# A nanobody against an ArsR/SmtB family transcription factor

The starting design was a nanobody that lay across a mostly helical patch of its target, an ArsR/SmtB family transcription factor from Alphaproteobacteria.

Target sequence: MSSQPKIAGRTSTPMRPADPDPFLLSGLTAIADPTRLRILTALREGHEACREIEGYVGIHVSDLARVVAMTQPAVSQHLARLRQAGLVKVTRKGQYAYYLRDEGALARLRKAIATI

Starting nanobody: EVQLVESGGGLVQTGGSLRLSCTASGSISNFLLIGWYRQVPGTQYELVAGILLGVIPFYEDSVKGRFTISRDNAKNTLYLQMNSLKPEDTGMYYCAGFERGETGFSWGQGTQVTVSS

All structures and outcomes here came from computational prediction and may not reflect real binding. Residues are numbered sequentially along each chain, without an antibody numbering scheme.

The interface was largely nonpolar. From CDR2, the binder's L52 rested on target C50, L53 on target A42, E45 and V67, V55 on target R66 and V67, and I56 on target D63 and V67. The binder's L32 and L33 in CDR1 and F98 in CDR3 gathered around target A49, while framework L47 reached target I53. R100 in CDR3 formed a salt bridge with target E45.

Every substitution was in the binder, and each design was compared with the parent sequence, meaning the best one up to that point.

## L33V and R100D

Bearing L to V at position 33 and R to D at position 100, the binder was predicted to bind much less strongly. It could not be placed reliably on the target. Valine shortened the side chain that had met target A49, and aspartate put a negative charge where arginine had paired with target E45. The charge reversal was a plausible culprit, but was not tested alone.

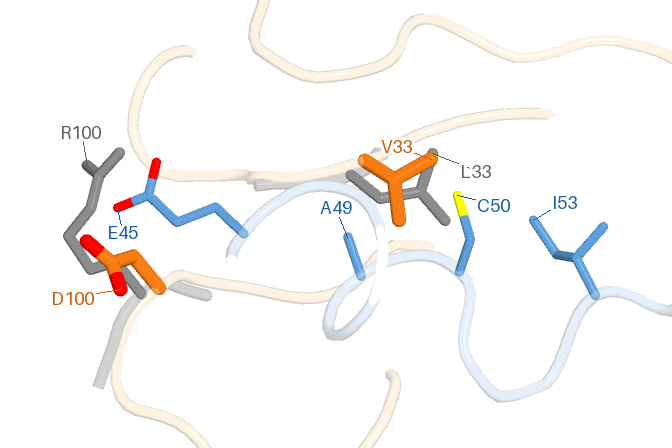
Binder L33V and R100D near target E45 and A49, with old side chains gray, new ones orange and target residues blue. In every panel, a dashed line is a polar contact in that particular model; only those that persist from model to model count as bonds in the text.

## P57T and F105Y

With P to T at position 57 and F to Y at position 105, the predicted interaction was greatly reinforced. Binder P57 had only grazed target R66, and threonine made no lasting contact. Binder F105 had brushed target A49, whereas tyrosine hydrogen-bonded to that residue's backbone. The added hydroxyl offered a likely explanation, although removing a proline could also have altered CDR2. This design became the parent sequence.

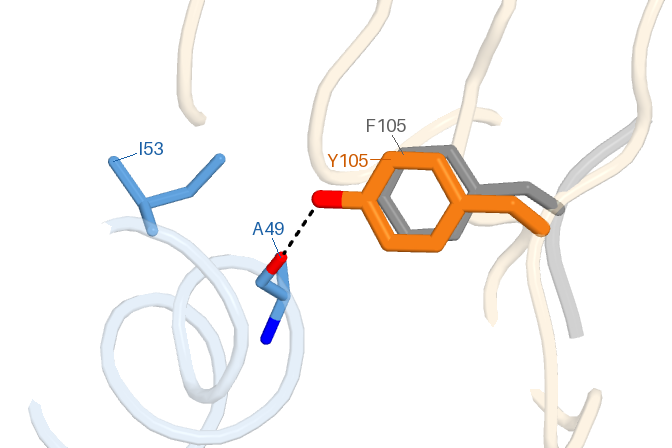
Binder F105Y beside target A49 and I53.

## I56K

The binder bearing I to K at position 56 was expected to stick far worse than the parent sequence. Lysine formed a salt bridge with target D63 but gave up isoleucine's contact with target V67. The pose shifted, and binder L53 came away from target E45. An exposed ion pair was apparently poor compensation for nonpolar packing.

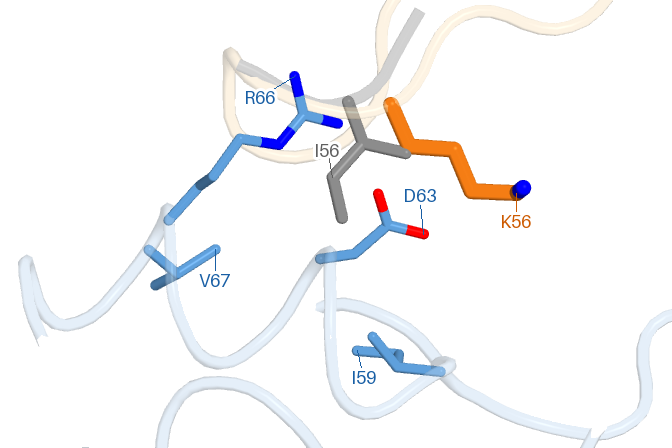
Binder I56K among target I59, D63, R66 and V67.

## Y105D

For Y to D at position 105, modelled binding was much looser. The hydrogen bond to target A49 disappeared, and aspartate, probably too short to reach, found no stable partner. Binder L47 regained its contact with target I53, but that did not rescue the design.

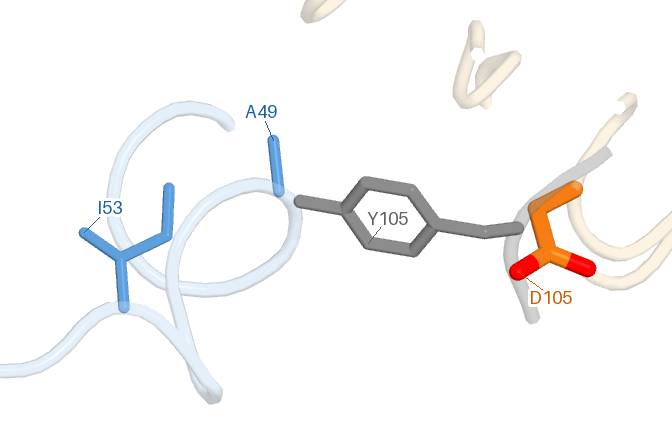
Binder Y105D near target A49 and I53.

## L53I and I56L

Tested together, L to I at position 53 and I to L at position 56 came out far behind the parent sequence in predicted binding. No dependable pose emerged. Both original side chains had leaned on target V67, and the exchange only moved their branch points, which suggested that shape mattered here as well as hydrophobicity.

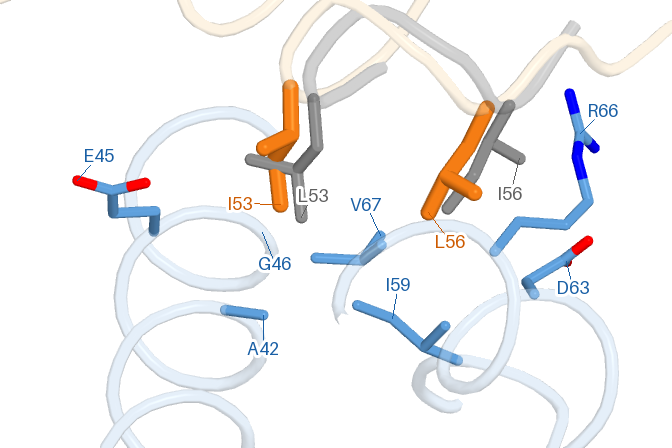
Binder L53I and I56L near target A42, E45, D63 and V67.

## F58M

With F to M at position 58, predicted binding went up. Phenylalanine had made no consistent contact, whereas methionine lightly touched target C50 and I53, and binder L47 settled against target I53. A flexible nonpolar chain may have fitted this edge better than a rigid ring. M58 was carried forward into the parent sequence.

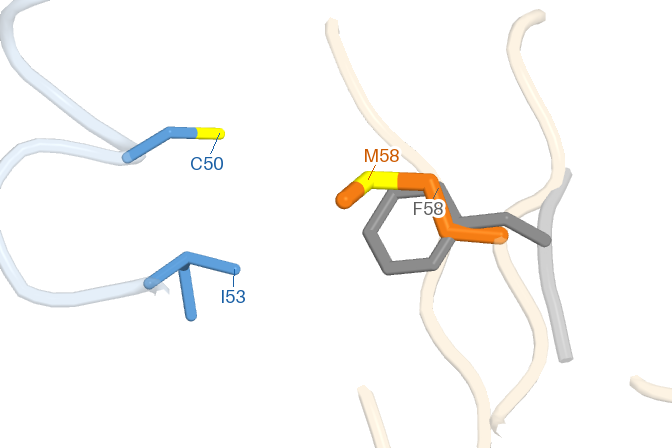
Binder F58M beside target C50 and I53.

## E102A

Bearing E to A at position 102, the binder had essentially unchanged predicted strength. Both side chains merely skimmed target E48, so removing the negative charge seemed to matter little at this peripheral position. The parent sequence kept E102.

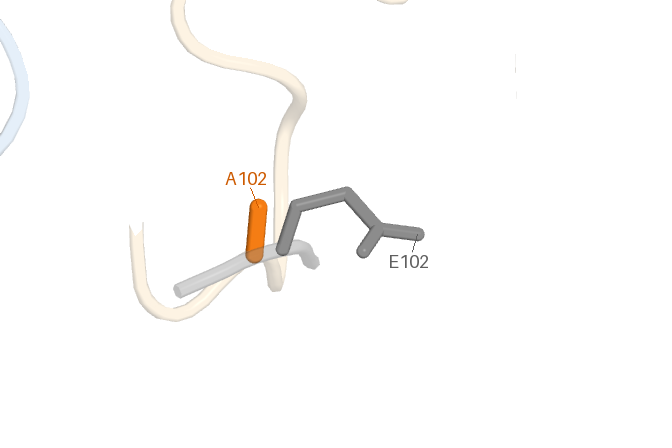
Binder E102A, with no target residue close enough to be drawn.

## L52Q and M58E

With L to Q at position 52 and M to E at position 58, the modelled interaction was badly undermined. Glutamine traded leucine's packing against target G46 and C50 for hydrogen bonds to target Y56 and the G46 backbone, while glutamate lost methionine's light contacts. Binder L53 gained target G46, but binder L32 and L33 left target A49, and binder L47 left target I53. The new polar bonds apparently could not replace the lost nonpolar surface.

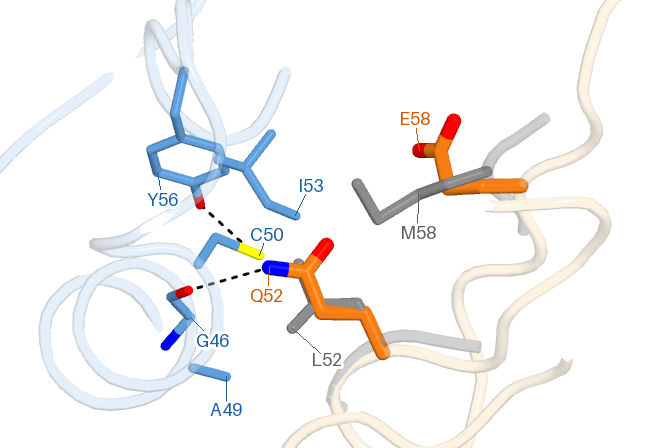
Binder L52Q and M58E near target G46, C50, I53 and Y56.

## L53F and Y105I

The binder bearing L to F at position 53 and Y to I at position 105 was predicted to stick less well than the parent sequence. Phenylalanine kept leucine's partners and added target G46, but binder V55 lost target V67, perhaps displaced by the ring. Isoleucine at 105 rested against target E52 and gave up the hydrogen bond to target A49. Either change could have been costly.

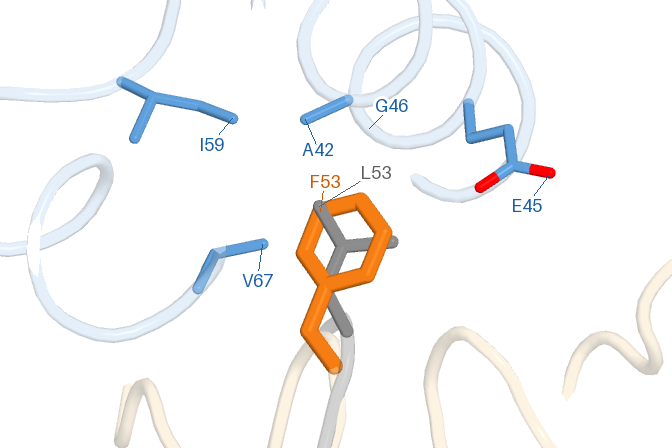
Binder L53F among target A42, E45, G46 and V67.

## Y105F

Reverting Y to F at position 105 loosened predicted binding. Without the hydroxyl, the ring only brushed target A49, and the contacts of binder L32 with target A49 and binder L47 with target I53 lapsed. This isolated the hydroxyl as useful in this parent sequence and supported its part in the earlier gain.

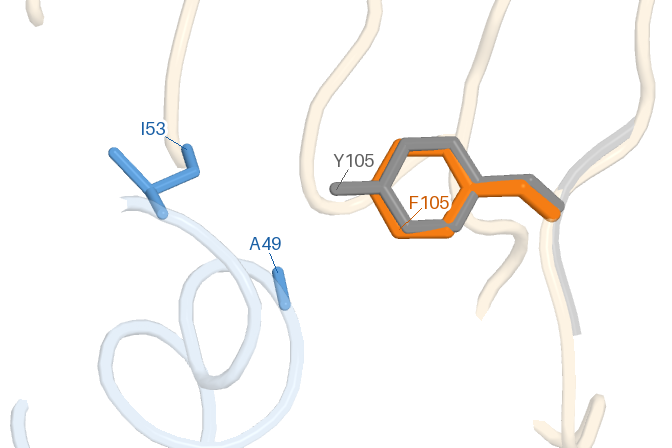
Binder Y105F next to target A49 and I53.

## L33V and V55M

Together, L to V at position 33 and V to M at position 55 fell behind the parent sequence in the prediction. The shorter valine at 33 held target A49 but no longer reached target I53. Methionine kept the backbone hydrogen bond and packing with target R66 but lost target V67. Binder L52 picked up target Y56 while binder L53 lost target E45, so the packing seemed poorer overall.

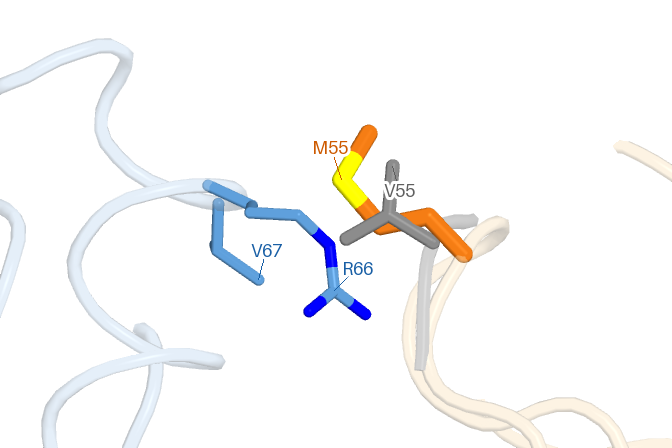
Binder V55M beside target R66 and V67.

## L32V, L52E, L53Y and F98G

With L to V at position 32, L to E at position 52, L to Y at position 53 and F to G at position 98, predicted binding was sharply down. The model found no trustworthy arrangement. Side chains that had covered target A49 were shortened or removed, a charge replaced the leucine on target C50, and a bulky ring replaced the one on target A42. No single cause could be separated.

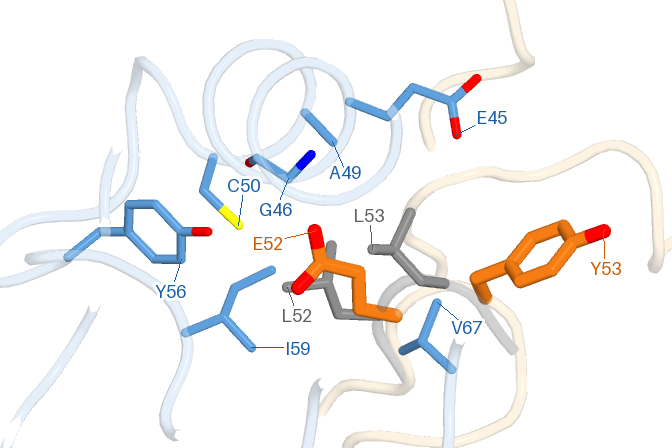
Binder L53Y and L52E, laid onto the parent sequence's pose, near target E45, G46, C50 and V67.

## L32M and L53F

Bearing L to M at position 32 and L to F at position 53, the binder was expected to bind far less strongly. Methionine preserved the contacts with target E45 and A49, and phenylalanine again added target G46. Binder V55, however, lost its packing against both target R66 and V67. Crowding by the ring was a reasonable inference, though methionine may have contributed.

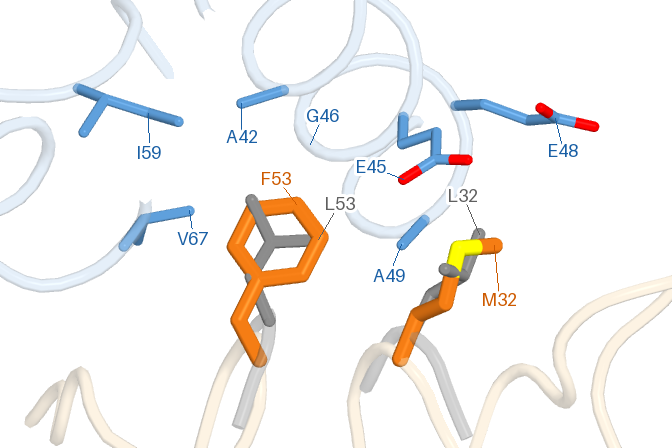
Binder L53F and L32M near target A42, E45, G46, A49 and V67.

## L53I

With L to I at position 53 alone, the predicted interaction was severely weakened. Isoleucine still met target A42, E45 and V67, so the contacts did not explain the loss. Branching closer to the backbone may have suited the loop or the site poorly.

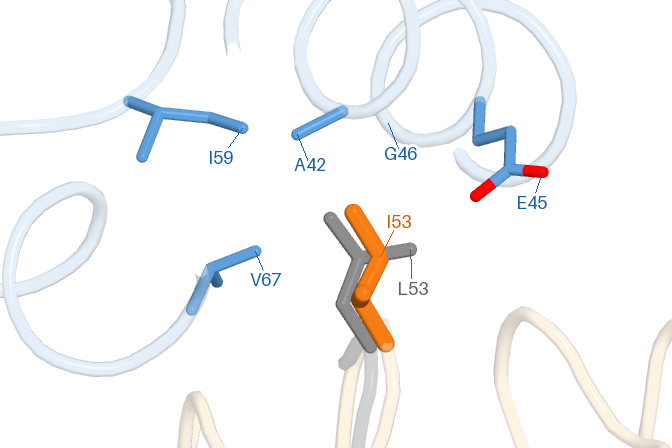
Binder L53I among target A42, E45 and V67.

## L53G

The binder bearing L to G at position 53 was predicted to stick far worse than the parent sequence. Its placement became uncertain. Glycine removed the side chain that had spanned target A42, E45 and V67 and probably loosened CDR2, consistent with leucine serving as an anchor.

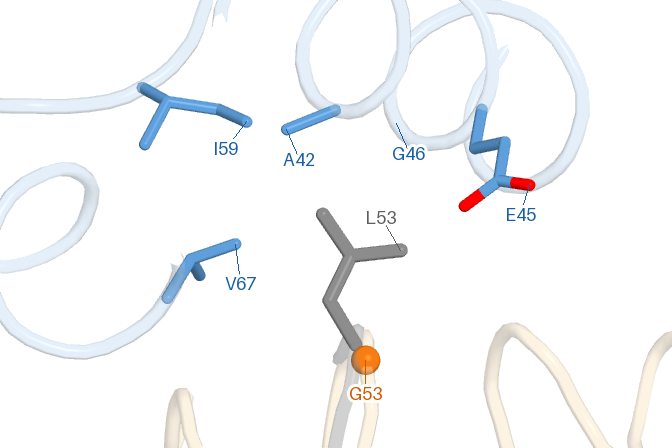
Binder L53G near target A42, E45 and V67.

## L52R and Y105D

For L to R at position 52 with Y to D at position 105, computed binding was much looser. Arginine lay on target A49 and C50, where leucine had met G46 and C50. Aspartate exchanged the hydrogen bond to target A49 for a salt bridge with target R51. Binder L32, L53 and F98 gained neighbours, but binder L53 lost target A42 and binder L47 lost target I53. Since D105 had already fared badly alone, arginine's share remained unclear.

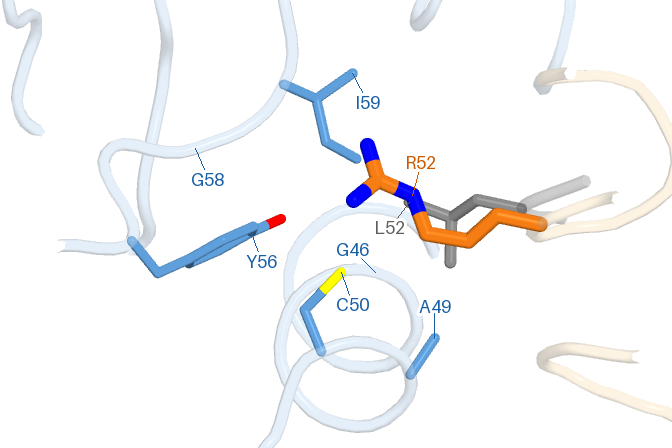
Binder L52R near target G46, A49 and C50.

## F98Y

In the prediction, F to Y at position 98 came out about level with the parent sequence. Tyrosine retained the packing on target E48 and A49 and added a hydrogen bond to E48. That bond may simply have replaced bonds to water, and the substitution was not kept.

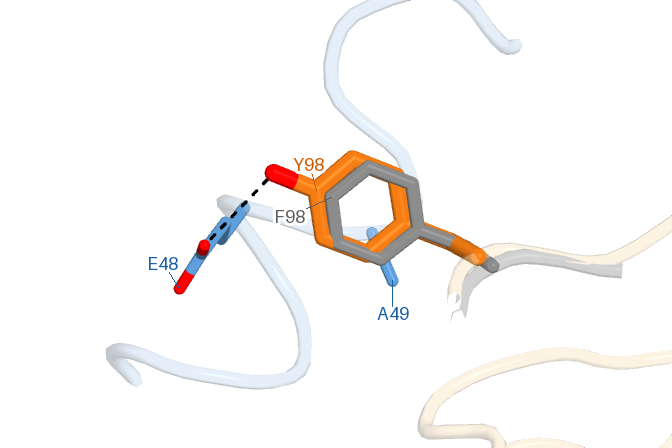
Binder F98Y against target E48 and A49.

## S29T, F98K, E102R and Y105N

With S to T at position 29, F to K at position 98, E to R at position 102 and Y to N at position 105, predicted binding rose. Lysine preserved phenylalanine's packing on target E48 and A49. Binder T29, R102 and N105 made no persistent contacts, so the light touch on target E48 from 102 and the hydrogen bond from 105 were both gone.

The contacts did not account for the gain. A more positive CDR3 may have suited the acidic target E45 and E48, but no substitution could be credited individually. All four entered the parent sequence.

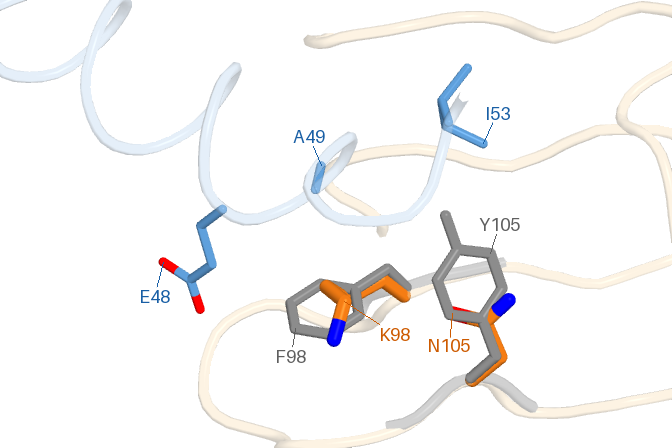
Binder F98K and Y105N near target E48, A49 and I53.

## L33V and L53F

Bearing L to V at position 33 and L to F at position 53, the binder was predicted to bind less strongly. Valine again fell short of target I53. Phenylalanine added target G46 while binder V55 lost target V67, a loss seen in every design with this ring and consistent with crowding.

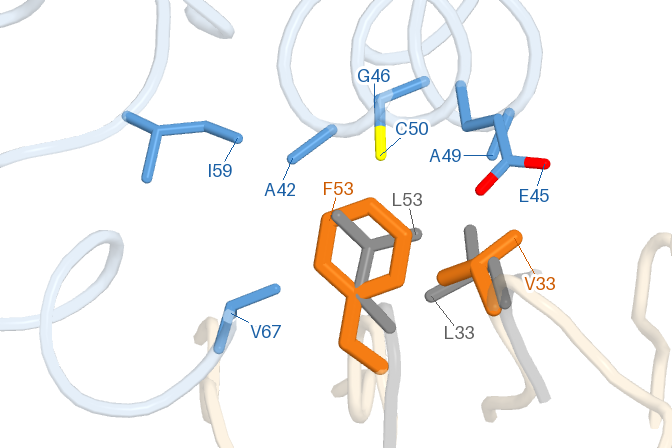
Binder L53F and L33V near target A42, G46, A49 and V67.

## What the predictions favor for this target

The best design overall combined T29, T57, M58, K98, R102 and N105. It had a confidently modelled interface and was predicted to bind far better than the starting nanobody.

Final sequence: EVQLVESGGGLVQTGGSLRLSCTASGSITNFLLIGWYRQVPGTQYELVAGILLGVITMYEDSVKGRFTISRDNAKNTLYLQMNSLKPEDTGMYYCAGKERGRTGNSWGQGTQVTVSS

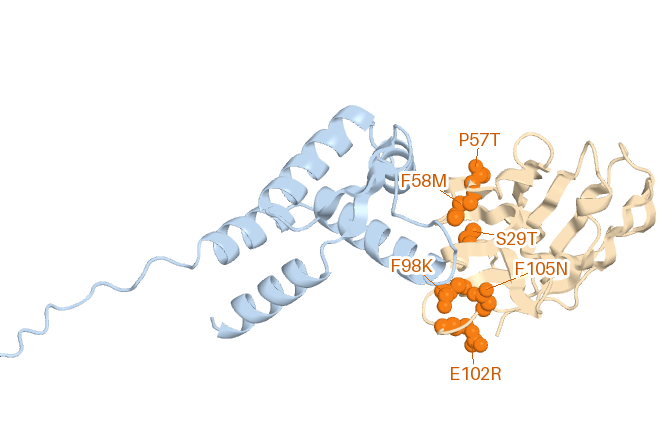
The final complex, with the target pale blue, the binder pale orange and side chains that differ from the start as orange spheres.

The predictions favored a closely fitted aliphatic core. Binder position 53 was best served by leucine against target A42, E45 and V67, with V55 on target R66 and V67 and I56 on target I59, D63 and V67. Binder L52 and M58 covered target C50, L32 and L33 covered target A49, and L33 and L47 reached target I53. Binder R100 kept its salt bridge to target E45, although positions 32, 33, 52, 55 and 100 were only ever changed alongside others.

CDR3 allowed more variety. Position 98 accommodated phenylalanine, tyrosine or lysine, each able to lie along target E48 and A49. At 105, tyrosine was preferred to phenylalanine or aspartate, yet asparagine was tolerated in the more positively charged final loop.

The changes to avoid were reshaping or removing binder L53, placing lysine at 56 or aspartate at 105 and, less certainly, shortening L33, making 52 polar or reversing the charge at 100. New hydrogen bonds and salt bridges did not improve predicted binding when they came at the cost of the nonpolar fit.